# Binding a strand edge on a 2'-5' RNA ligase superfamily protein

An exposed strand edge poses a double chemical problem: its backbone needs hydrogen-bond partners, while the greasy side chains beside it need cover from water. Our target, a 2'-5' RNA ligase superfamily protein from Nocardiaceae, has such an edge next to a helix and some charged residues.

Target sequence: MVQSVELLFDEATDVAVRAEWQRLWDAGMPSRTRVRAESNRPHITLFVARHIPPEIDELLGRRIATPSFHVRLGGLVMFGGRHVTLSRLVVPSKALLSLHRSVFDLAEHATEVTPHIRPGEWTPHVTLARRLPADQIPEAARLLDGGDIVGRASVVRRWDGDAKREWVVTAPP

Starting 71-residue minibinder: DSDENYAILLGRLADFQPEGGIIILNRYKDGDKTLYDVTLKYEGKTYADIFDDKNLDEDFRKWAERVEASQ

Folding the sequences together gives this model.
Amino acid sequence: MVQSVELLFDEATDVAVRAEWQRLWDAGMPSRTRVRAESNRPHITLFVARHIPPEIDELLGRRIATPSFHVRLGGLVMFGGRHVTLSRLVVPSKALLSLHRSVFDLAEHATEVTPHIRPGEWTPHVTLARRLPADQIPEAARLLDGGDIVGRASVVRRWDGDAKREWVVTAPP
Amino acid sequence: DSDENYAILLGRLADFQPEGGIIILNRYKDGDKTLYDVTLKYEGKTYADIFDDKNLDEDFRKWAERVEASQ
Repeated sequence: MVQSVELLFDEATDVAVRAEWQRLWDAGMPSRTRVRAESNRPHITLFVARHIPPEIDELLGRRIATPSFHVRLGGLVMFGGRHVTLSRLVVPSKALLSLHRSVFDLAEHATEVTPHIRPGEWTPHVTLARRLPADQIPEAARLLDGGDIVGRASVVRRWDGDAKREWVVTAPP
Repeated sequence: DSDENYAILLGRLADFQPEGGIIILNRYKDGDKTLYDVTLKYEGKTYADIFDDKNLDEDFRKWAERVEASQ
């Protein structure tokens, strides 16, 4: 299990991503709709590690303001393997990259930091489906060809995959 | 048409993709052209090119050969 700091969206953007999850699911694909937990939310992973010490949560709360910026979910990202993870690319705006850098700098001493999360190496994305057989990818592409999702980021949450708990970590406005 | 080409290209990229690789595909317009920005990130290296919708087979072949030559 892993622990993460994640960027969530406003309601309209969240609904738009969930609609894509549902289209894939209705076509028989293993989209994120499969996950029934209330904590299952469309998100951008800003930081991920095996363990994030609770001291980092306090730093995040003191230093990271509640986000309020536009996002654009554009092209497709595939994470390779025997079965593919299919995601939307998030266009790396100045605001998004700055938030990611700020979170990383506060959290980089966490245990077993995942290599792809480092500034300069980070591919911002929103996961749509996991463990997708490669032969389903053309149909998935056809189901998702309705253009970019333009929306807003609104909340930074902490996810603890070991405890299965979520909480908001940004400073009060 | 370009929507079918997009789906076919993404499928070819999925079949090509090595374990642990990350492929990013963006489709866009440049005047009358439909273009594809294709990026593979794999083992600390980045392999990027722009494919023309009217020349996908050759553009993919040249790019894939470049990727394979570096393996």

The binder lays its first strand along target residues G75 to G80, and its first helix against target M78, I137, P138 and R142. Structures and binding outcomes here are all computed, not measured. Each design mutates the reference, meaning the best binder so far.

## The helix and the sheet

Q: Binder L10, in the helix, packs against target M78 and I137, while strand residue L25 pairs with the backbone of target L76. Is L10->A/L25->N predicted to bind more strongly or more weakly than the reference?

A: Much more weakly, with no reliable predicted pose. Both mutations remove hydrophobic bulk that may support the interface or the fold, and either could be responsible.

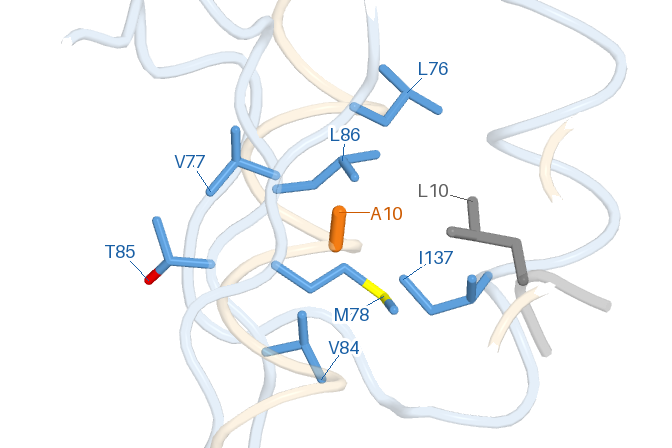
L10->A overlaid on the earlier pose near target L76, M78 and I137, with the old side chain gray, the new one orange and target residues blue. Only one of the repeated predictions is pictured each time, with dashes for its possible hydrogen bonds; the text counts only contacts that most of the models share.

Q: K41, on the binder's second strand, hydrogen-bonds to target T123. What is the predicted consequence of K41->L?

A: Greatly reduced predicted binding. Leucine only grazes T123 and its side chain cannot hydrogen-bond, so losing that polar link is the likely cost.

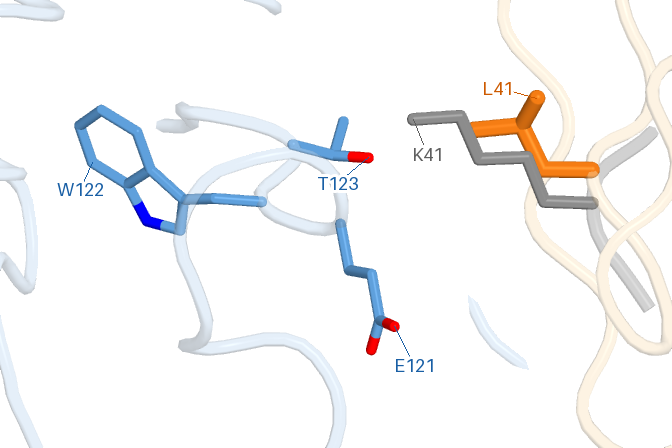
K41->L beside target E121, W122 and T123.

Q: Binder helix residue E4 forms a salt bridge with target R142. Could E4->D/K41->Y, which also alters the partner of target T123, boost predicted binding?

A: No, it is predicted to weaken binding. The shorter aspartate hardly reaches R142, and tyrosine finds no lasting target contact. Two polar links fade together, so neither takes sole blame.

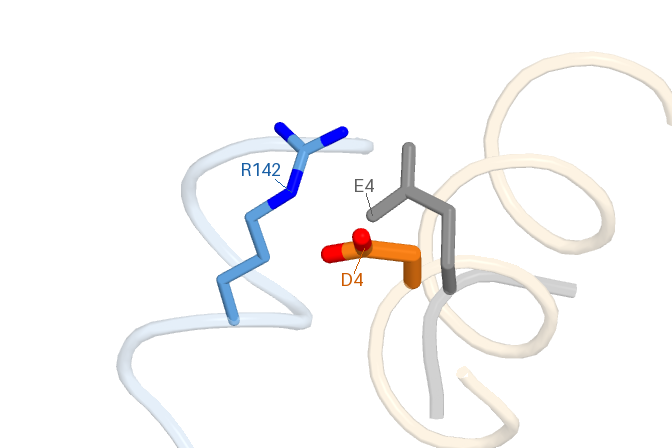
E4->D beside target R142.

Q: D15, in the binder helix, only brushes target A134. Is predicted binding gained or reduced with D15->L?

A: Sharply reduced, and the modelled complex has no dependable pose. So slight a contact does not explain this; the aspartate may matter to the binder's own structure.

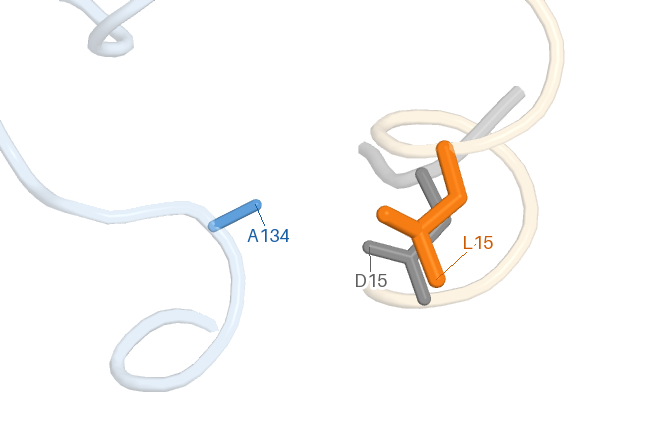
D15->L overlaid on the earlier pose near target A134.

## Around the connecting loop

Q: Binder loop residue E19 skims target G80, G81 and R82, and L25 pairs with target L76. Is E19->D/L25->V expected to bind more weakly or more strongly?

A: More strongly, as predicted here, and it becomes the reference. Both positions keep their contacts and binder L10 loses its packing on target I137, so contacts do not explain the gain. Valine's preference for strands may help, but neither mutation is tested alone.

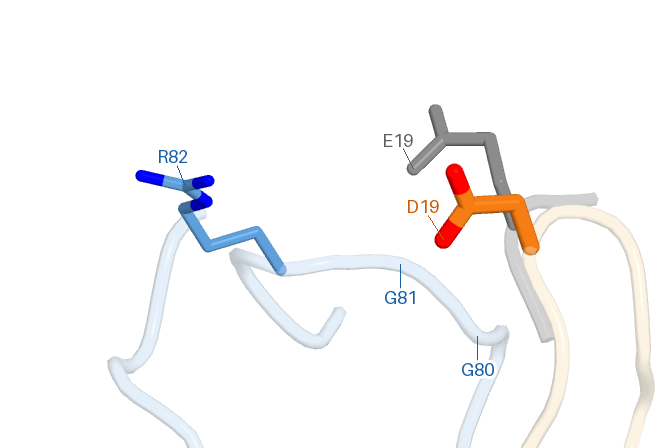
E19->D beside target G80, G81 and R82.

Q: I22, on the binder's first strand, rests against target F79. What impact does I22->T have on predicted binding strength?

A: It is essentially unaffected, and the reference stays. Threonine still packs on F79, and binder D19 now settles against target G81. Threonine branches like isoleucine, which may be enough here.

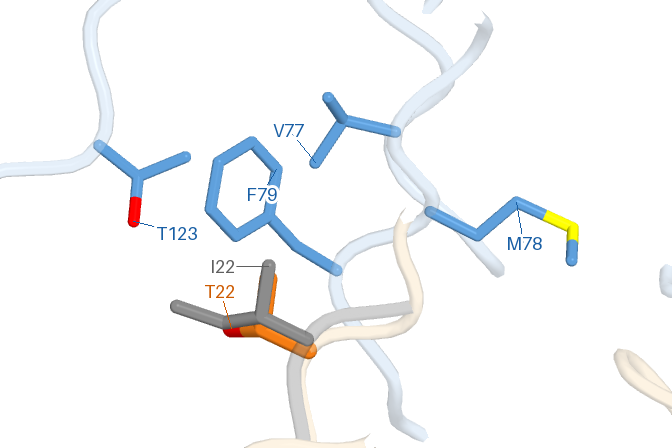
I22->T among target V77, M78, F79 and T123.

Q: Binder helix residue A14 nestles against target M78, A134 and I137, while D19 skims target G80 to R82. Is A14->Y/D19->G a stronger or weaker predicted binder?

A: Far weaker. Tyrosine hydrogen-bonds to the backbone of target G81 and packs on target V84, A134 and I137, while glycine just brushes G80 and G81. Binder Q17 loses its hydrogen bond to target M78 and its packing on G80. The ring may crowd it out, though glycine could also loosen the loop.

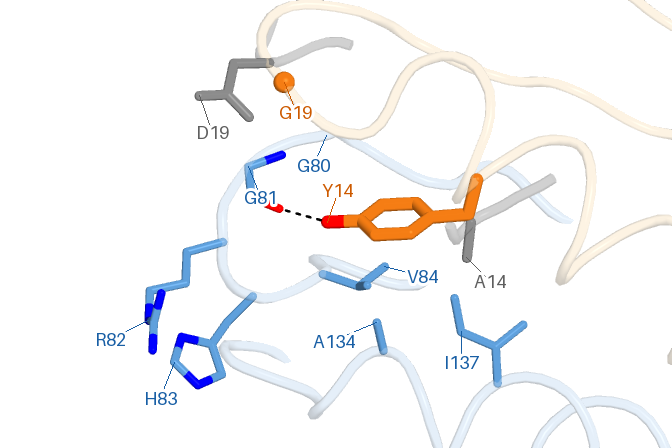
A14->Y/D19->G near target G80, G81, V84, A134 and I137.

## The surface around target M78

Q: In the binder helix, E4 pairs with target R142 and L13 lightly touches target M78. What is the expected consequence of E4->D/L13->F?

A: Reduced predicted binding. This time aspartate keeps the salt bridge. Phenylalanine makes no closer contact with M78, and binder A14 loses its packing there. The ring may nudge the helix, but its effect is not isolated.

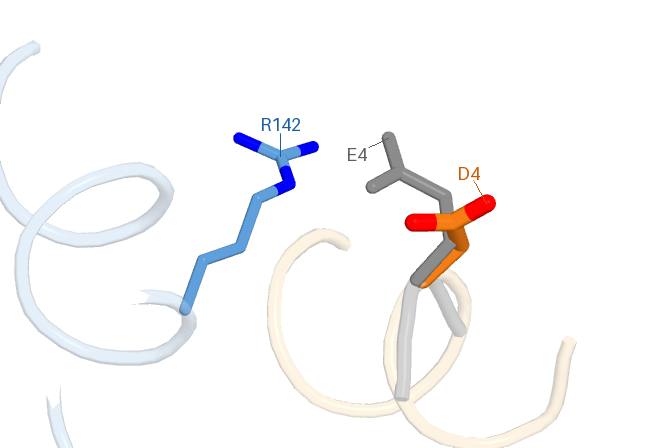
E4->D next to target R142.

Q: G21, on the binder's first strand, shares a backbone hydrogen bond with target G80. Could G21->Y boost computed binding?

A: No, it is expected to cut binding sharply. The backbone bond survives and tyrosine packs on G80, but binder Q17 loses both its hydrogen bond and its packing with target M78. The ring probably takes space that Q17 needs.

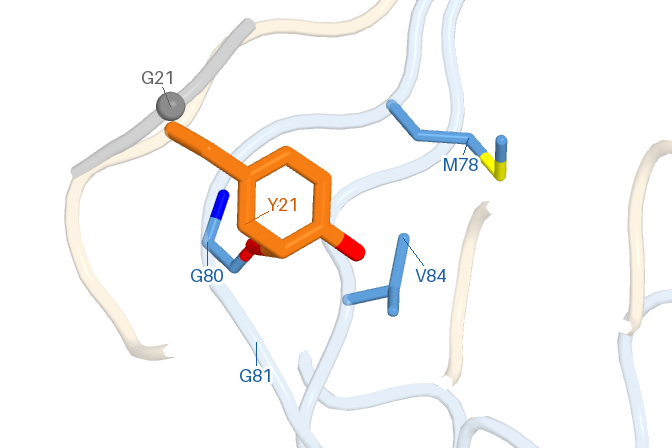
G21->Y near target M78, G80, G81 and V84.

Q: Binder L13 makes only glancing contact with target M78. Is predicted binding gained or reduced with L13->Y alone?

A: Heavily reduced, with no trustworthy pose. Both designs with an aromatic ring here fall behind, suggesting that leucine better suits the packing of the helix.

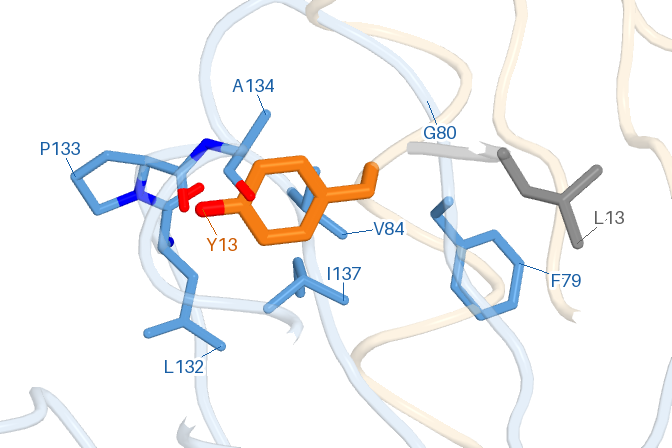
L13->Y overlaid on the earlier pose near target F79, G80, V84 and I137.

## The early turns of the helix

Q: Binder Y6 just grazes target L76. Is Y6->R predicted to bind more weakly or more strongly?

A: More strongly in the modelled complex, making it the new reference. Arginine hydrogen-bonds to the backbones of target A141 and L144 and lies against target D145, while binder L10 gains packing on A141. Its long, positive side chain probably suits the free carbonyls where the target helix ends, with an acid nearby.

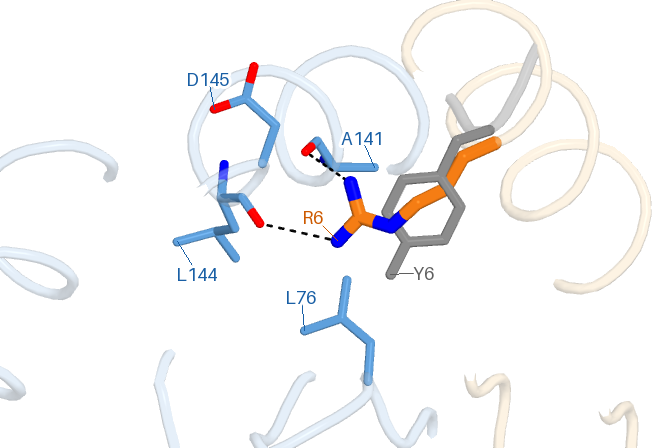
Y6->R among target L76, A141, L144 and D145.

Q: Binder R6 now engages target A141, L144 and D145, and G11 sits lightly against target I137 and P138. What impact does R6->H/G11->W have on predicted binding strength?

A: It decreases. Histidine only brushes target L76. Tryptophan packs on P138 and binder R27 gains a salt bridge to D145, but binder L10 leaves A141 and binder A14 leaves target A134 and I137. The new contacts apparently cannot repay these losses and the missing arginine bonds.

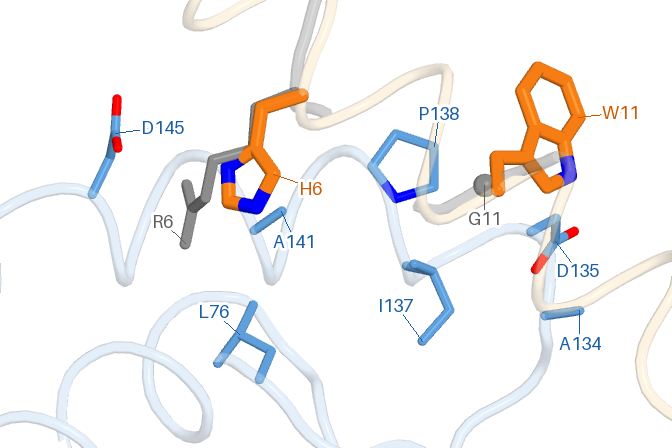
R6->H/G11->W near target L76, I137, P138, A141 and D145.

Q: Binder A7 packs against target P138 and R142, and K41 hydrogen-bonds to target T123. Is A7->L/K41->E a stronger or weaker predicted binder?

A: Much weaker, with no convincing pose. Leucine may be too large for alanine's spot, and glutamate reverses the charge at position 41. Either could account for it.

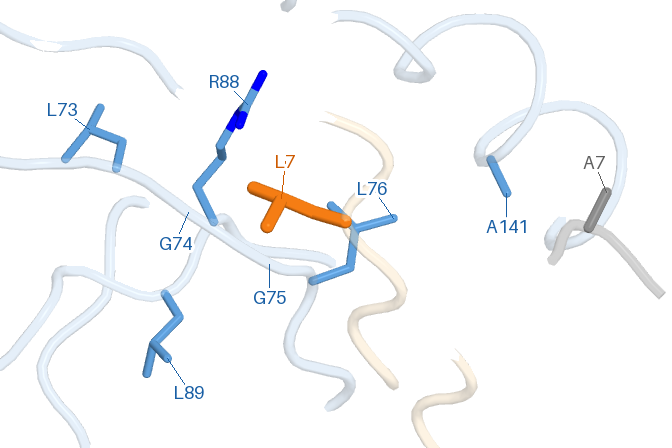
A7->L overlaid on the earlier pose near target G75, L76, L89 and A141.

Q: With binder R6 bonded to target A141 and L144, and G11 skimming target I137 and P138, what is the predicted consequence of R6->Y/G11->A?

A: Greatly reduced computed binding. Tyrosine again just grazes target L76, and alanine packs on P138. Binder A7 loses target R142, and binder L10 loses target M78 and A141. Giving up arginine probably explains part of the drop. Alanine may add to it, though not simply through size, since the design with tryptophan there suffers less.

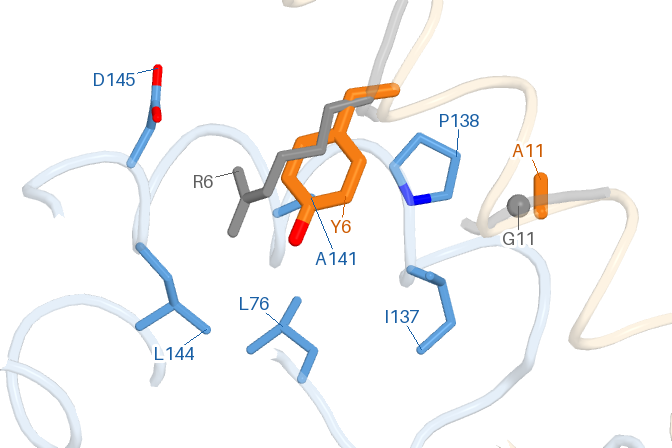
R6->Y/G11->A near target L76, I137, P138, A141 and L144.

## The packed faces of strand and helix

Q: Binder A14 sits against target M78, A134 and I137, and I22 against target F79. Could A14->W/I22->M boost predicted binding?

A: No, it is predicted to weaken binding greatly. Tryptophan packs on target M78, F79, V84 and I137, and methionine on target V77, F79 and T123. Yet binder Q17 loses its hold on target M78 and G80. This echoes the tyrosine design and suggests crowding at position 14, although methionine may contribute.

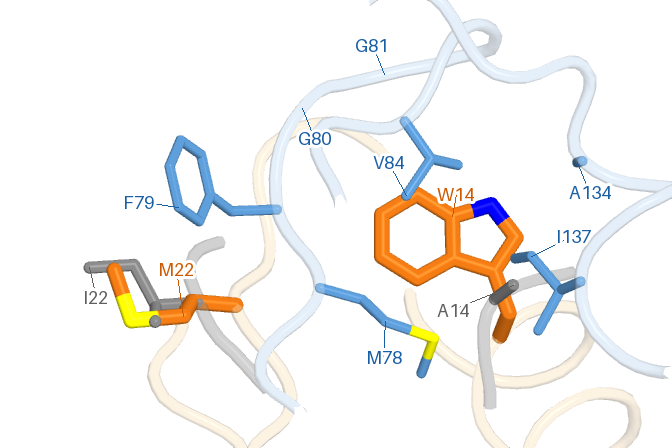
A14->W/I22->M near target M78, F79, G80, V84 and I137.

Q: Binder strand residue I23 pairs with the backbone of target M78 and packs on its side chain. Is predicted binding gained or reduced with I23->W?

A: Greatly reduced, although tryptophan keeps both contacts. Binder L10 loses target A141, and binder D3 moves away from the like charge of target D145. The bulky ring may be shifting the binder helix.

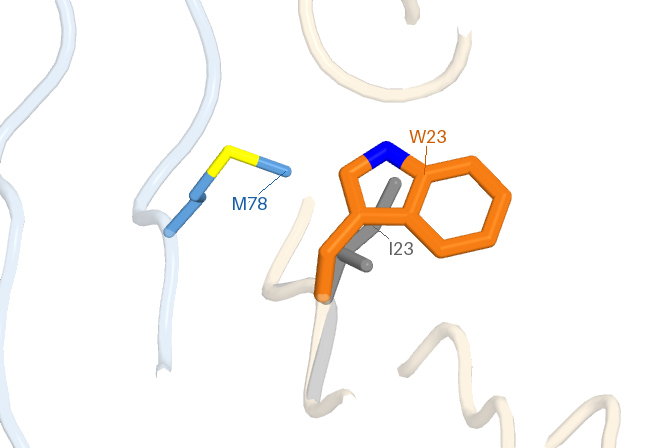
I23->W beside target M78.

Q: Binder R6 bonds to target A141 and L144, and A7 rests on target P138 and R142. Is R6->M/A7->Y expected to bind more weakly or more strongly?

A: Far more weakly, the prediction says. Methionine makes no stable target contact. Tyrosine packs on target P138, A141, R142 and D145 and hydrogen-bonds to D145, but binder L10 loses target M78 and A141. Missing arginine bonds and a displaced helix are both plausible causes.

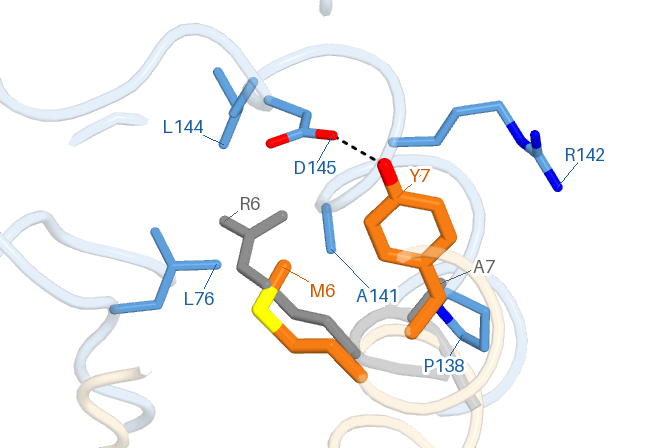
R6->M/A7->Y near target P138, A141, R142, L144 and D145.

## What this target wants

The best design carries Y6->R/E19->D/L25->V. It has a confidently modelled interface and is predicted to bind better than the start.

Final sequence: DSDENRAILLGRLADFQPDGGIIIVNRYKDGDKTLYDVTLKYEGKTYADIFDDKNLDEDFRKWAERVEASQ

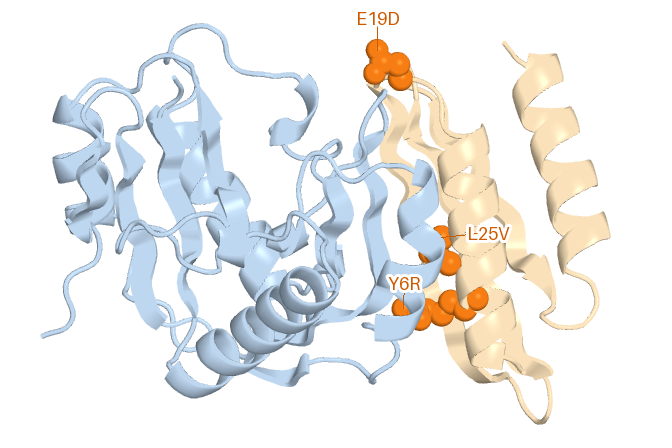
The final complex, with the target pale blue, the binder pale orange and side chains that differ from the start as orange spheres.

The predictions favor a binder strand whose G21, I23, V25 and N26 hydrogen-bond along the target backbone from G80 to G75, with I24 covering target V77, L89 and T123. Binder position 22 accepts isoleucine or threonine against target F79.

On the binder helix, they favor arginine at 6 for the backbones of target A141 and L144, glutamate at 4 for target R142, leucine at 10, and small alanines at 7 and 14. Much of this support, apart from the arginine, comes from paired mutations. Binder Q17 is best kept on target M78 and K41 on target T123, with L13 and D15 retained despite their slight contacts.

Above all, the predictions disfavor added bulk. Every design that introduces an aromatic ring at binder position 7, 11, 13, 14, 21 or 23 falls behind, often gaining local contacts while losing established ones nearby.